# Reading a nanobody interface on an Fe-S metabolism protein

An arginine, long, positively charged and able to donate hydrogen bonds, was the landmark of this site on an Fe-S metabolism associated domain-containing protein. The binder was a 112-residue nanobody, numbered sequentially here, as is the target. All structures and outcomes below were computed, and none was measured in an assay.

Target sequence: MGGMTDQPAPMPVLADLQEEYEFLDADDRYRLLIDLGRGLEDMPDALKTDTTLVRGCSAAVWVYPTVLDDGRLHFLADSNAAITKGIIALVLLTVQDRAPAEIGATDIEGALAPFDLKNQLSSNRTQGIPNMIALIRETAARYA

Starting nanobody: EVQLVESGGGLVQAGGSLRLSCVASGIDISNDILAWYRQPPGNERDWVATIDDDMTRYADSVKGRFTVSRDNAKNTLYLQMNSLEPEDTATYYCWDLDEDIWGQGTLVTVSS

Folding the sequences together gives this model.
């Protein structure tokens, strides 16, 4: 099994990732986040605009929703910082390829809590996470 | 043209001190998460220290002896190494976690 990129089963992949992360020291946690970010789907530069920019992040963060044929949301996202791409990838694992109503019902913050990001990273890295989650929820509400 | 260049390595006797520098060019490292790693001869790269804003962390083997710091005006990361032991012999690398780039390394040899 090569990893989460071959099978979009966010719940089992997130639980496996959480289990691994829990036993890592701080250095290996940074490496895991950077590796996760390397797996982000490419976001075309044309989509990186003032409209898709998430406010309140110290690094640049862009998020763009697409709608699959069956109505599920598929987010494209990127950052100019490798560790921030990892944070984005982690957030997307909680919501990617799900119906808008499912995203709206998801306890995103609870799913992220075991990753302990505020203790792992300075506030410069984590202060934008609530805005990213809010954008995802607002997007899901518009498509519901 | 983004690069990190380590310097300050050399031969030092056990108990001595060295200060390593990692100078960044092509990027501003002021807000980046930065780390020092070392690769002892014939071994894998081991974590040494990380700085994120004002937060610092150290491997247990160097705690109390090594200090990581940065000078944003000089775009430079430092590692102050005191009370050096032969086991500290390694090539030392800096890593910018946000840019995901490594320096080429500087060799530290600690003789007994």
């Amino acid at each position: 099994m090569g990893g989460m990129t071959d099978q979009p089963a966010p719940m089992p992949v997130l639980a496996d990732l959480q289990e691994e992360y829990e036993f890592l020291d701080a250095d290996d946690r940074y490496r895991l986040l950077i590796d996760l970010g390397r797996g982000l789907e490419d976001m075309p530069d044309a989509l990186k605009t003032d409209t898709t920019l998430v406010r309140g992040c110290s690094a640049a963060v862009w998020v763009y929703p697409t709608v699959l044929d069956d109505g599920r949301l598929h987010f494209l996202a990127d950052s100019n910082a490798a560790i921030t791409k990892g944070i984005i990838a982690l957030v997307l694992l909680t919501v990617q390829d799900r119906a808008p109503a499912e995203i709206g019902a998801t306890d995103i913050e609870g799913a992220l809590a075991p990753f302990d990001l505020k203790n792992q990273l300075s506030s410069n890295r984590t202060q934008g996470i609530p805005n990213m989650i809010a954008l995802i929820r607002e997007t899901a509400a518009r498509y519901a | 043209e983004v690069q990190l260049v380590e310097s300050g390595g050399g031969l030092v006797q056990a108990g001595g001190s060295l200060r390593l520098s990692c100078v960044a060019s092509g990027i501003d490292i002021s807000n980046d998460i930065l780390a020092w790693y070392r690769q002892p001869p014939g071994n894998e790269r081991d974590w040494v220290a990380t700085i994120d804003d004002d937060m610092t962390r150290y491997a247990d083997s160097v705690k109390g002896r090594f200090t990581v710091s940065r000078d944003n005006a000089k775009n430079t990361l430092y590692l102050q190494m005191n009370s050096l032991e032969p086991e500290d012999t390694a090539t030392y690398y800096c890593w910018d976690l946000d840019e995901d780039i490594w320096g080429q390394g500087t060799l530290v040899t600690v003789s007994s």

That arginine, the target's R125, lay in a helix just beyond a loop carrying L121 and S122. Another helix supplied A26, D27, Y30, R31, I34 and R38. Each variant was made from the best design so far and compared with it, and all mutations were in the binder.

## The surface around Y30 and S122

The first variant combined D52S and L97I. D52, in CDR2, had hydrogen-bonded to the side chain and backbone of the target's S122, while L97, in CDR3, had rested on the target's Y30 and I34. The variant was predicted to bind far more weakly than the starting design. No reliable pose emerged. Serine lacks aspartate's charge and reach, and isoleucine branches closer to the backbone than leucine, so either could have been responsible.

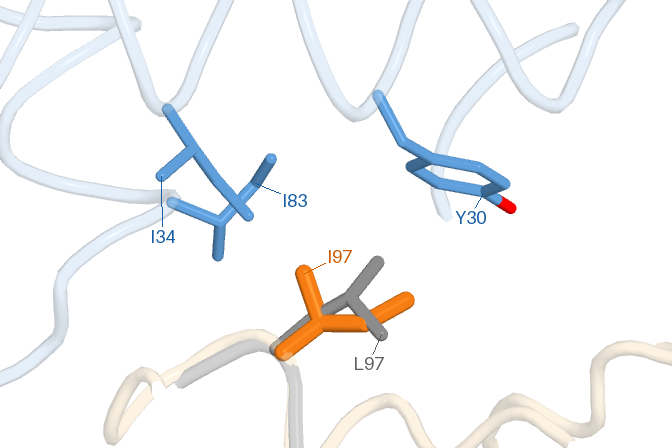
L97I near Y30, I34 and I83, with the variant laid onto the earlier pose; in close-ups, the old side chain is gray, the new one orange and target residues blue. These views use one predicted model apiece and draw its polar contacts as dashes; the text goes by what most predictions agree on, which may be fewer bonds.

Next, I33M was paired with D52F, which again replaced the partner of S122. I33, in CDR1, had nestled against the target's Y30, I83 and R125. By prediction, this variant should bind much less tightly. Its placement was uncertain. Phenylalanine cannot reproduce a carboxylate's hydrogen bonds, though the longer methionine may also have fitted poorly.

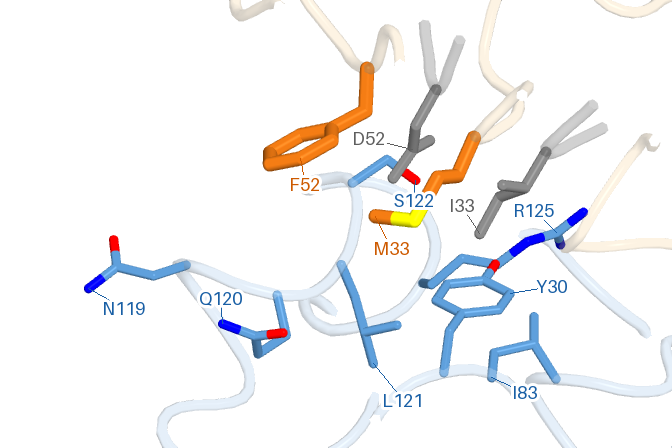
I33M and D52F with target residues including Y30, I83, S122 and R125.

D52N and R57N then changed CDR2 together. Besides the bonds from D52 to S122, R57 had touched the target's A26 and hydrogen-bonded to the backbone of its N119. The computed verdict was to drop this variant, as binding looked far worse. There was again no trustworthy pose. Asparagine keeps aspartate's shape without its charge, which hinted that the charge mattered, but the shortening at 57 was an equally available explanation.

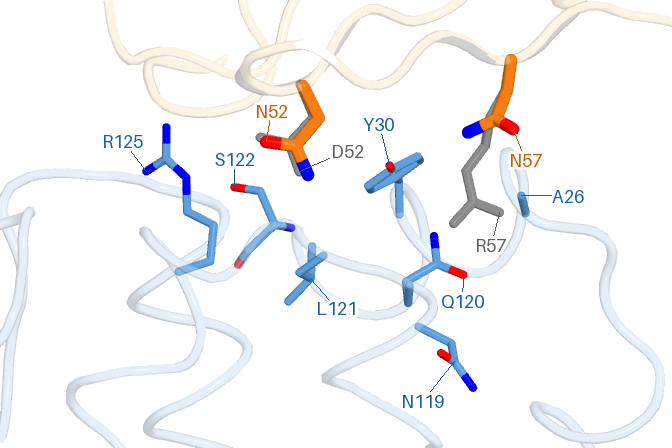
D52N and R57N, laid onto the earlier pose, near the target's A26, N119, S122 and R125.

I33A alone trimmed the side chain that had met Y30, I83 and R125. For this binder, the modelled association was disfavored relative to the best design so far. A33 only grazed R125, and the binder's T50 lost contact with Y30, although D52 gained a salt bridge to R125. Alanine probably left a hydrophobic space underfilled, and the new charge pair did not compensate.

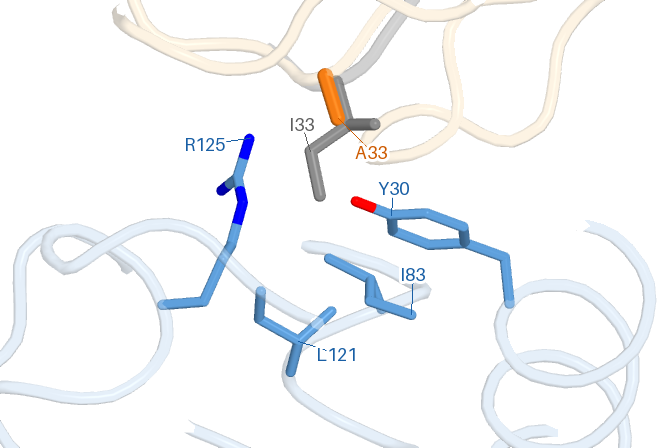
I33A beside the target's Y30, I83, L121 and R125.

## Contacts across the CDR loops

N31Y came with M55V. N31, in CDR1, had used its backbone to hydrogen-bond to the target's R125, and M55, in CDR2, had leaned on the target's L121. Weaker binding was predicted. With no dependable pose, contacts could not explain the loss, though a short, branched valine might fail to reach as far as methionine.

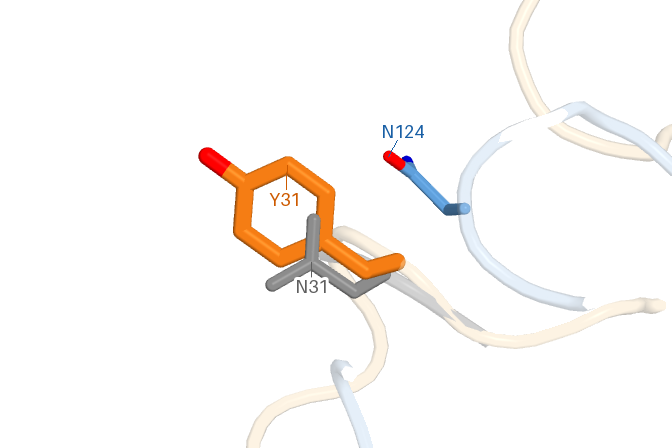
N31Y near the target's N124.

N31Y appeared again, this time with D100E in CDR3, where D100 had formed a salt bridge with the target's R38. This variant was expected to bind about as well as the best design so far, and was not carried forward. Y31 kept the backbone bond to R125, which needs no particular side chain. E100 kept the salt bridge and also touched A82, while the binder's Y37 lost its packing against D27 and its W95 left I34. Tyrosine's acceptability here cast suspicion on M55V in the previous variant, without proving it responsible.

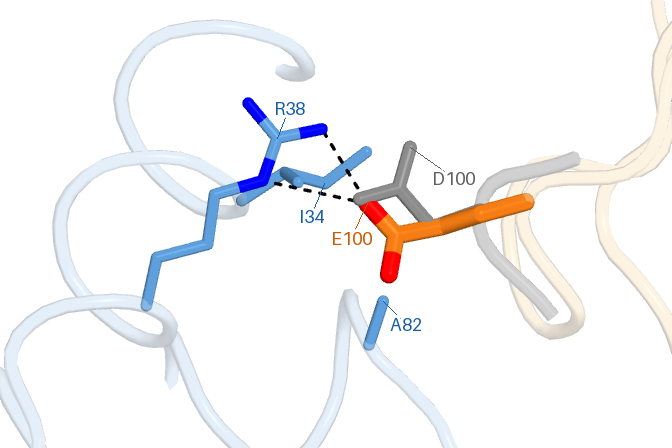
D100E with the target's I34, R38 and A82.

I33W put the largest side chain where isoleucine had contacted Y30, I83 and R125. The prediction marked it for rejection, with far worse binding. It could not be placed convincingly on the target. Read alongside I33A, this suggested a space of limited size, which alanine underfilled and tryptophan overfilled.

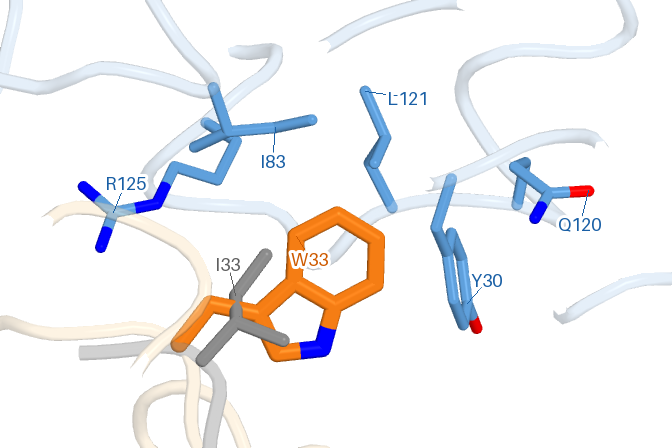
I33W among target residues including Y30, I83 and R125.

M55R was combined with D98E. M55 had contacted L121, while D98, in CDR3, had touched the target's A81, made a backbone-to-backbone hydrogen bond with A82 and formed a salt bridge with R125. The computed association was on par with the best design so far, which stayed in place. R55 hydrogen-bonded to the backbone of K118, N119 and L121. E98 retained the salt bridge, touched I83 and bonded to its backbone. Elsewhere, D52 gained bonds to Y30 and R125, and the binder's D53 took over its packing against S122, while W95 left I34. These gains and losses apparently balanced.

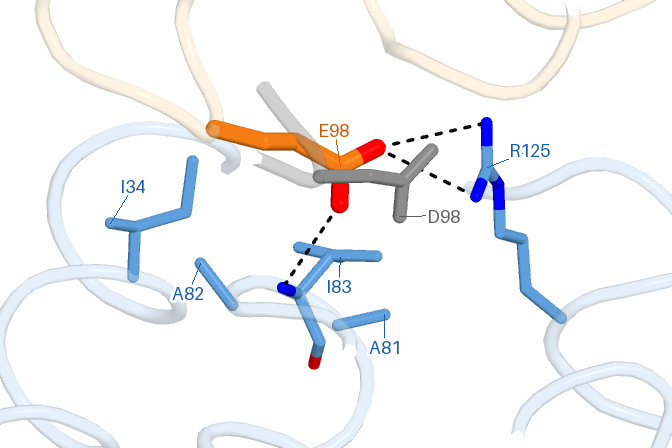
D98E beside the target's A81, A82, I83 and R125.

## CDR2 and the loop before R125

R57G removed the side chain that had lain against A26, at a position that had also bonded to the backbone of N119. This variant was predicted to show weaker binding. Its pose was unresolved. Glycine offers almost no contact surface and loosens the backbone, and either effect could have mattered.

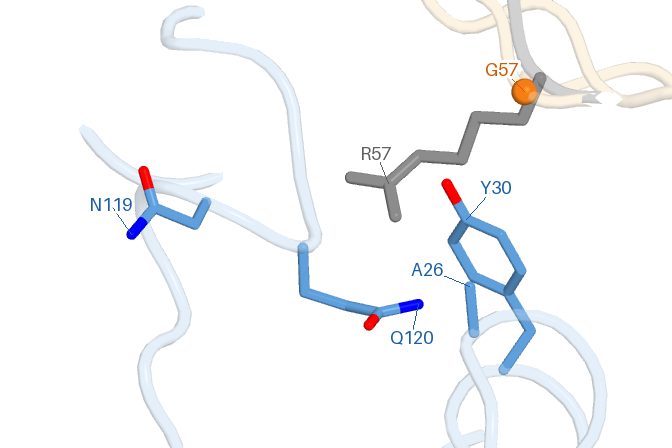
R57G near the target's A26, Y30, N119 and Q120.

M55W replaced the methionine that had rested on L121. In the model's estimate, the variant should bind less tightly. No clear binding arrangement was found. Since methionine and arginine had both been accommodated, whereas the valine and tryptophan variants fared worse, this position plausibly preferred a long, flexible chain able to follow the target's loop.

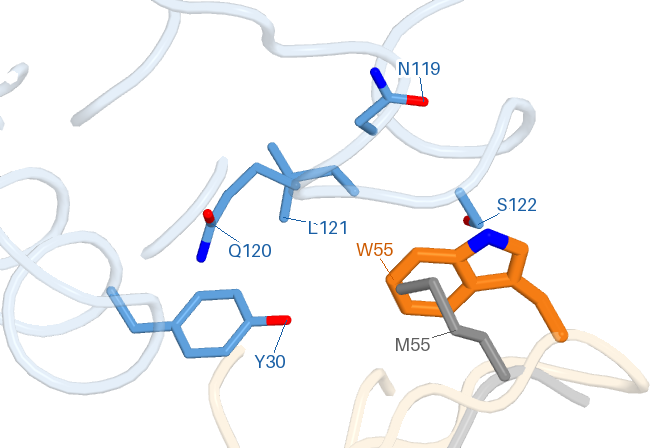
M55W alongside the target's Y30 and N119 through S122.

D32G accompanied D52E. D32, in CDR1, had only brushed R125, whereas D52 had bonded to S122. The computed call was another drop, for worse binding. The pose was too uncertain to interpret. Glutamate preserved the charge but added length, and glycine may have loosened CDR1. Every variant replacing D52 had now lost ground, although each carried a second mutation.

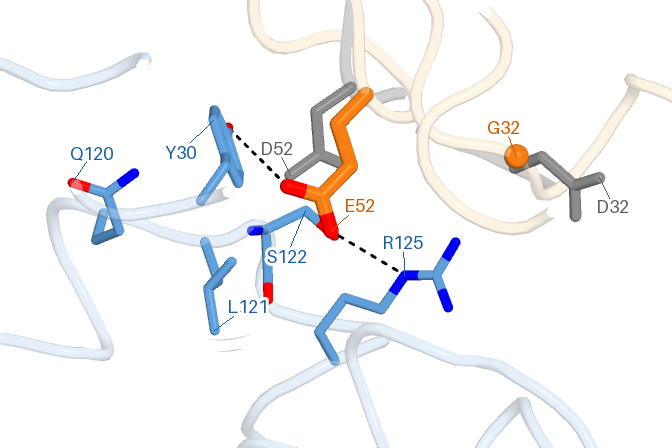
D52E and D32G with target residues including Y30, S122 and R125.

T50V and R57H were then introduced together in CDR2. T50 had touched Y30, and R57 had reached A26 and the backbone of N119. The predicted association was favored, and this variant became the best design so far. V50 stayed against Y30, while H57 contacted A26, D27 and Y30 and hydrogen-bonded to D27. D52 gained a hydrogen bond to Y30 but stopped packing against S122. In the framework, D46 formed a salt bridge with the target's R31 and W47 also met R31, while Y37 let go of D27.

Valine replaces threonine's hydroxyl with a methyl group, which may suit an aromatic neighbour. Histidine offers a flat ring for packing, which glycine and asparagine lack. Neither mutation was tested alone, so the credit belonged to the pair.

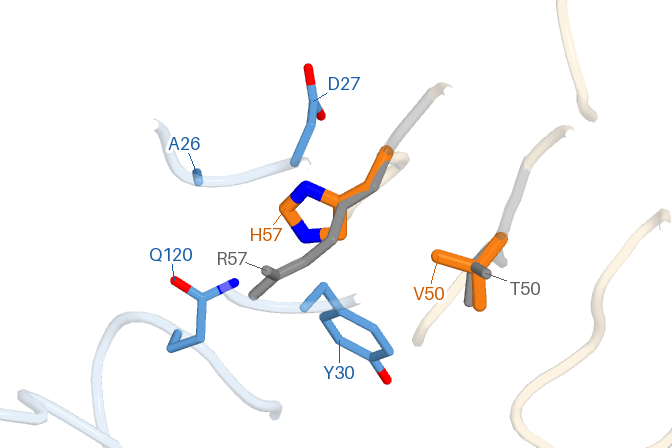
R57H and T50V near the target's A26, D27, Y30 and Q120, with the old binder laid onto the new pose.

## The charged flanks at R125 and D27

On this new background, D98Y replaced an aspartate that formed a salt bridge with R125. Far weaker binding was predicted. The variant had no credible pose. Glutamate had been tolerated here earlier, so losing the negative charge, adding a bulky ring, or both probably caused the decline.

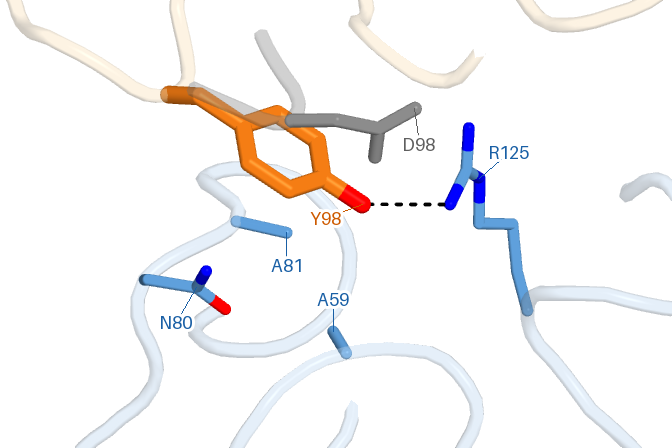
D98Y near the target's A59, N80, A81 and R125.

Y58D changed a CDR2 residue whose backbone had hydrogen-bonded to the target's D27. According to the prediction, this variant should bind far more tightly, and it became the best design so far. D58 itself made no steady contact with the target, but the pose shifted. The binder's Y37 regained its hydrogen bond and packing with D27, and W47 bonded to D25. Meanwhile, D46 and W47 left R31, and I33 left R125. The benefit was presumably indirect, arising from a better seating of the nanobody, and the contacts did not reveal why aspartate produced it.

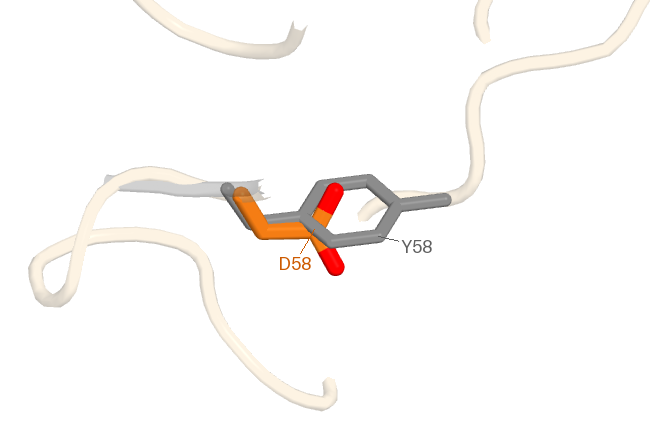
Y58D, with the old binder laid onto the new pose and no target residue close enough to be drawn.

I33E was paired with D53E. I33 now lay against Y30 and I83, while D53, in CDR2, touched S122, hydrogen-bonded to S122 and N124, and formed a salt bridge with R125. The computed verdict was to discard the variant, for far worse binding. E33 kept both neighbours and hydrogen-bonded to Y30. E53 still touched S122 and bonded to N124, but lost the S122 hydrogen bond and the salt bridge. The pose shifted, restoring the D46 and W47 contacts with R31 and the H57 bond to D27, while separating N31 from R125 and Y37 from D27. A charge in a hydrophobic space and an overlong acid at 53 were both plausible causes.

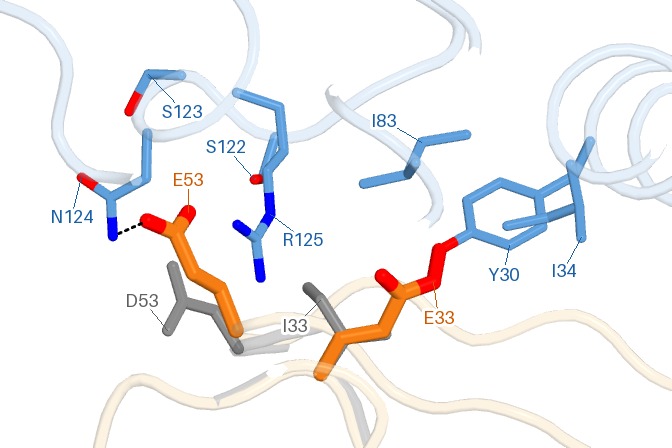
I33E and D53E near target residues including Y30, I83, S122, N124 and R125, with the old binder laid onto the new pose.

## What the target wanted

The best design overall carried T50V, R57H and Y58D. It had a confidently modelled interface and was predicted to bind far better than the start.

Final nanobody: EVQLVESGGGLVQAGGSLRLSCVASGIDISNDILAWYRQPPGNERDWVAVIDDDMTHDADSVKGRFTVSRDNAKNTLYLQMNSLEPEDTATYYCWDLDEDIWGQGTLVTVSS

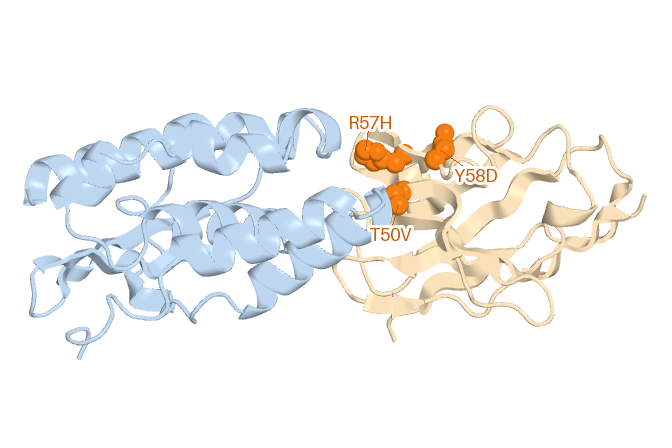
The final complex, with the target pale blue, the binder pale orange and side chains that differ from the start shown as orange spheres.

The predictions favored surrounding the target's Y30 with compact side chains: a medium-sized hydrophobe at binder position 33, and valine at 50 paired with histidine at 57. They favored keeping the short acids D52 and D53 facing S122 and R125, although that evidence came from double mutations. A long, flexible residue suited 55, and an acid suited 98, even though D98 only touched A82 in the final pose. Aspartate was preferred over tyrosine at 58, in a pose that set the framework's Y37 and W47 against the target's D25 to D27 stretch.

Positions 31 and 100 appeared more forgiving. The changes to avoid, by these predictions, were alanine or tryptophan at 33, tryptophan at 55, glycine at 57, tyrosine at 98 and, less certainly, a charge at 33 or any replacement of the aspartates at 52 and 53.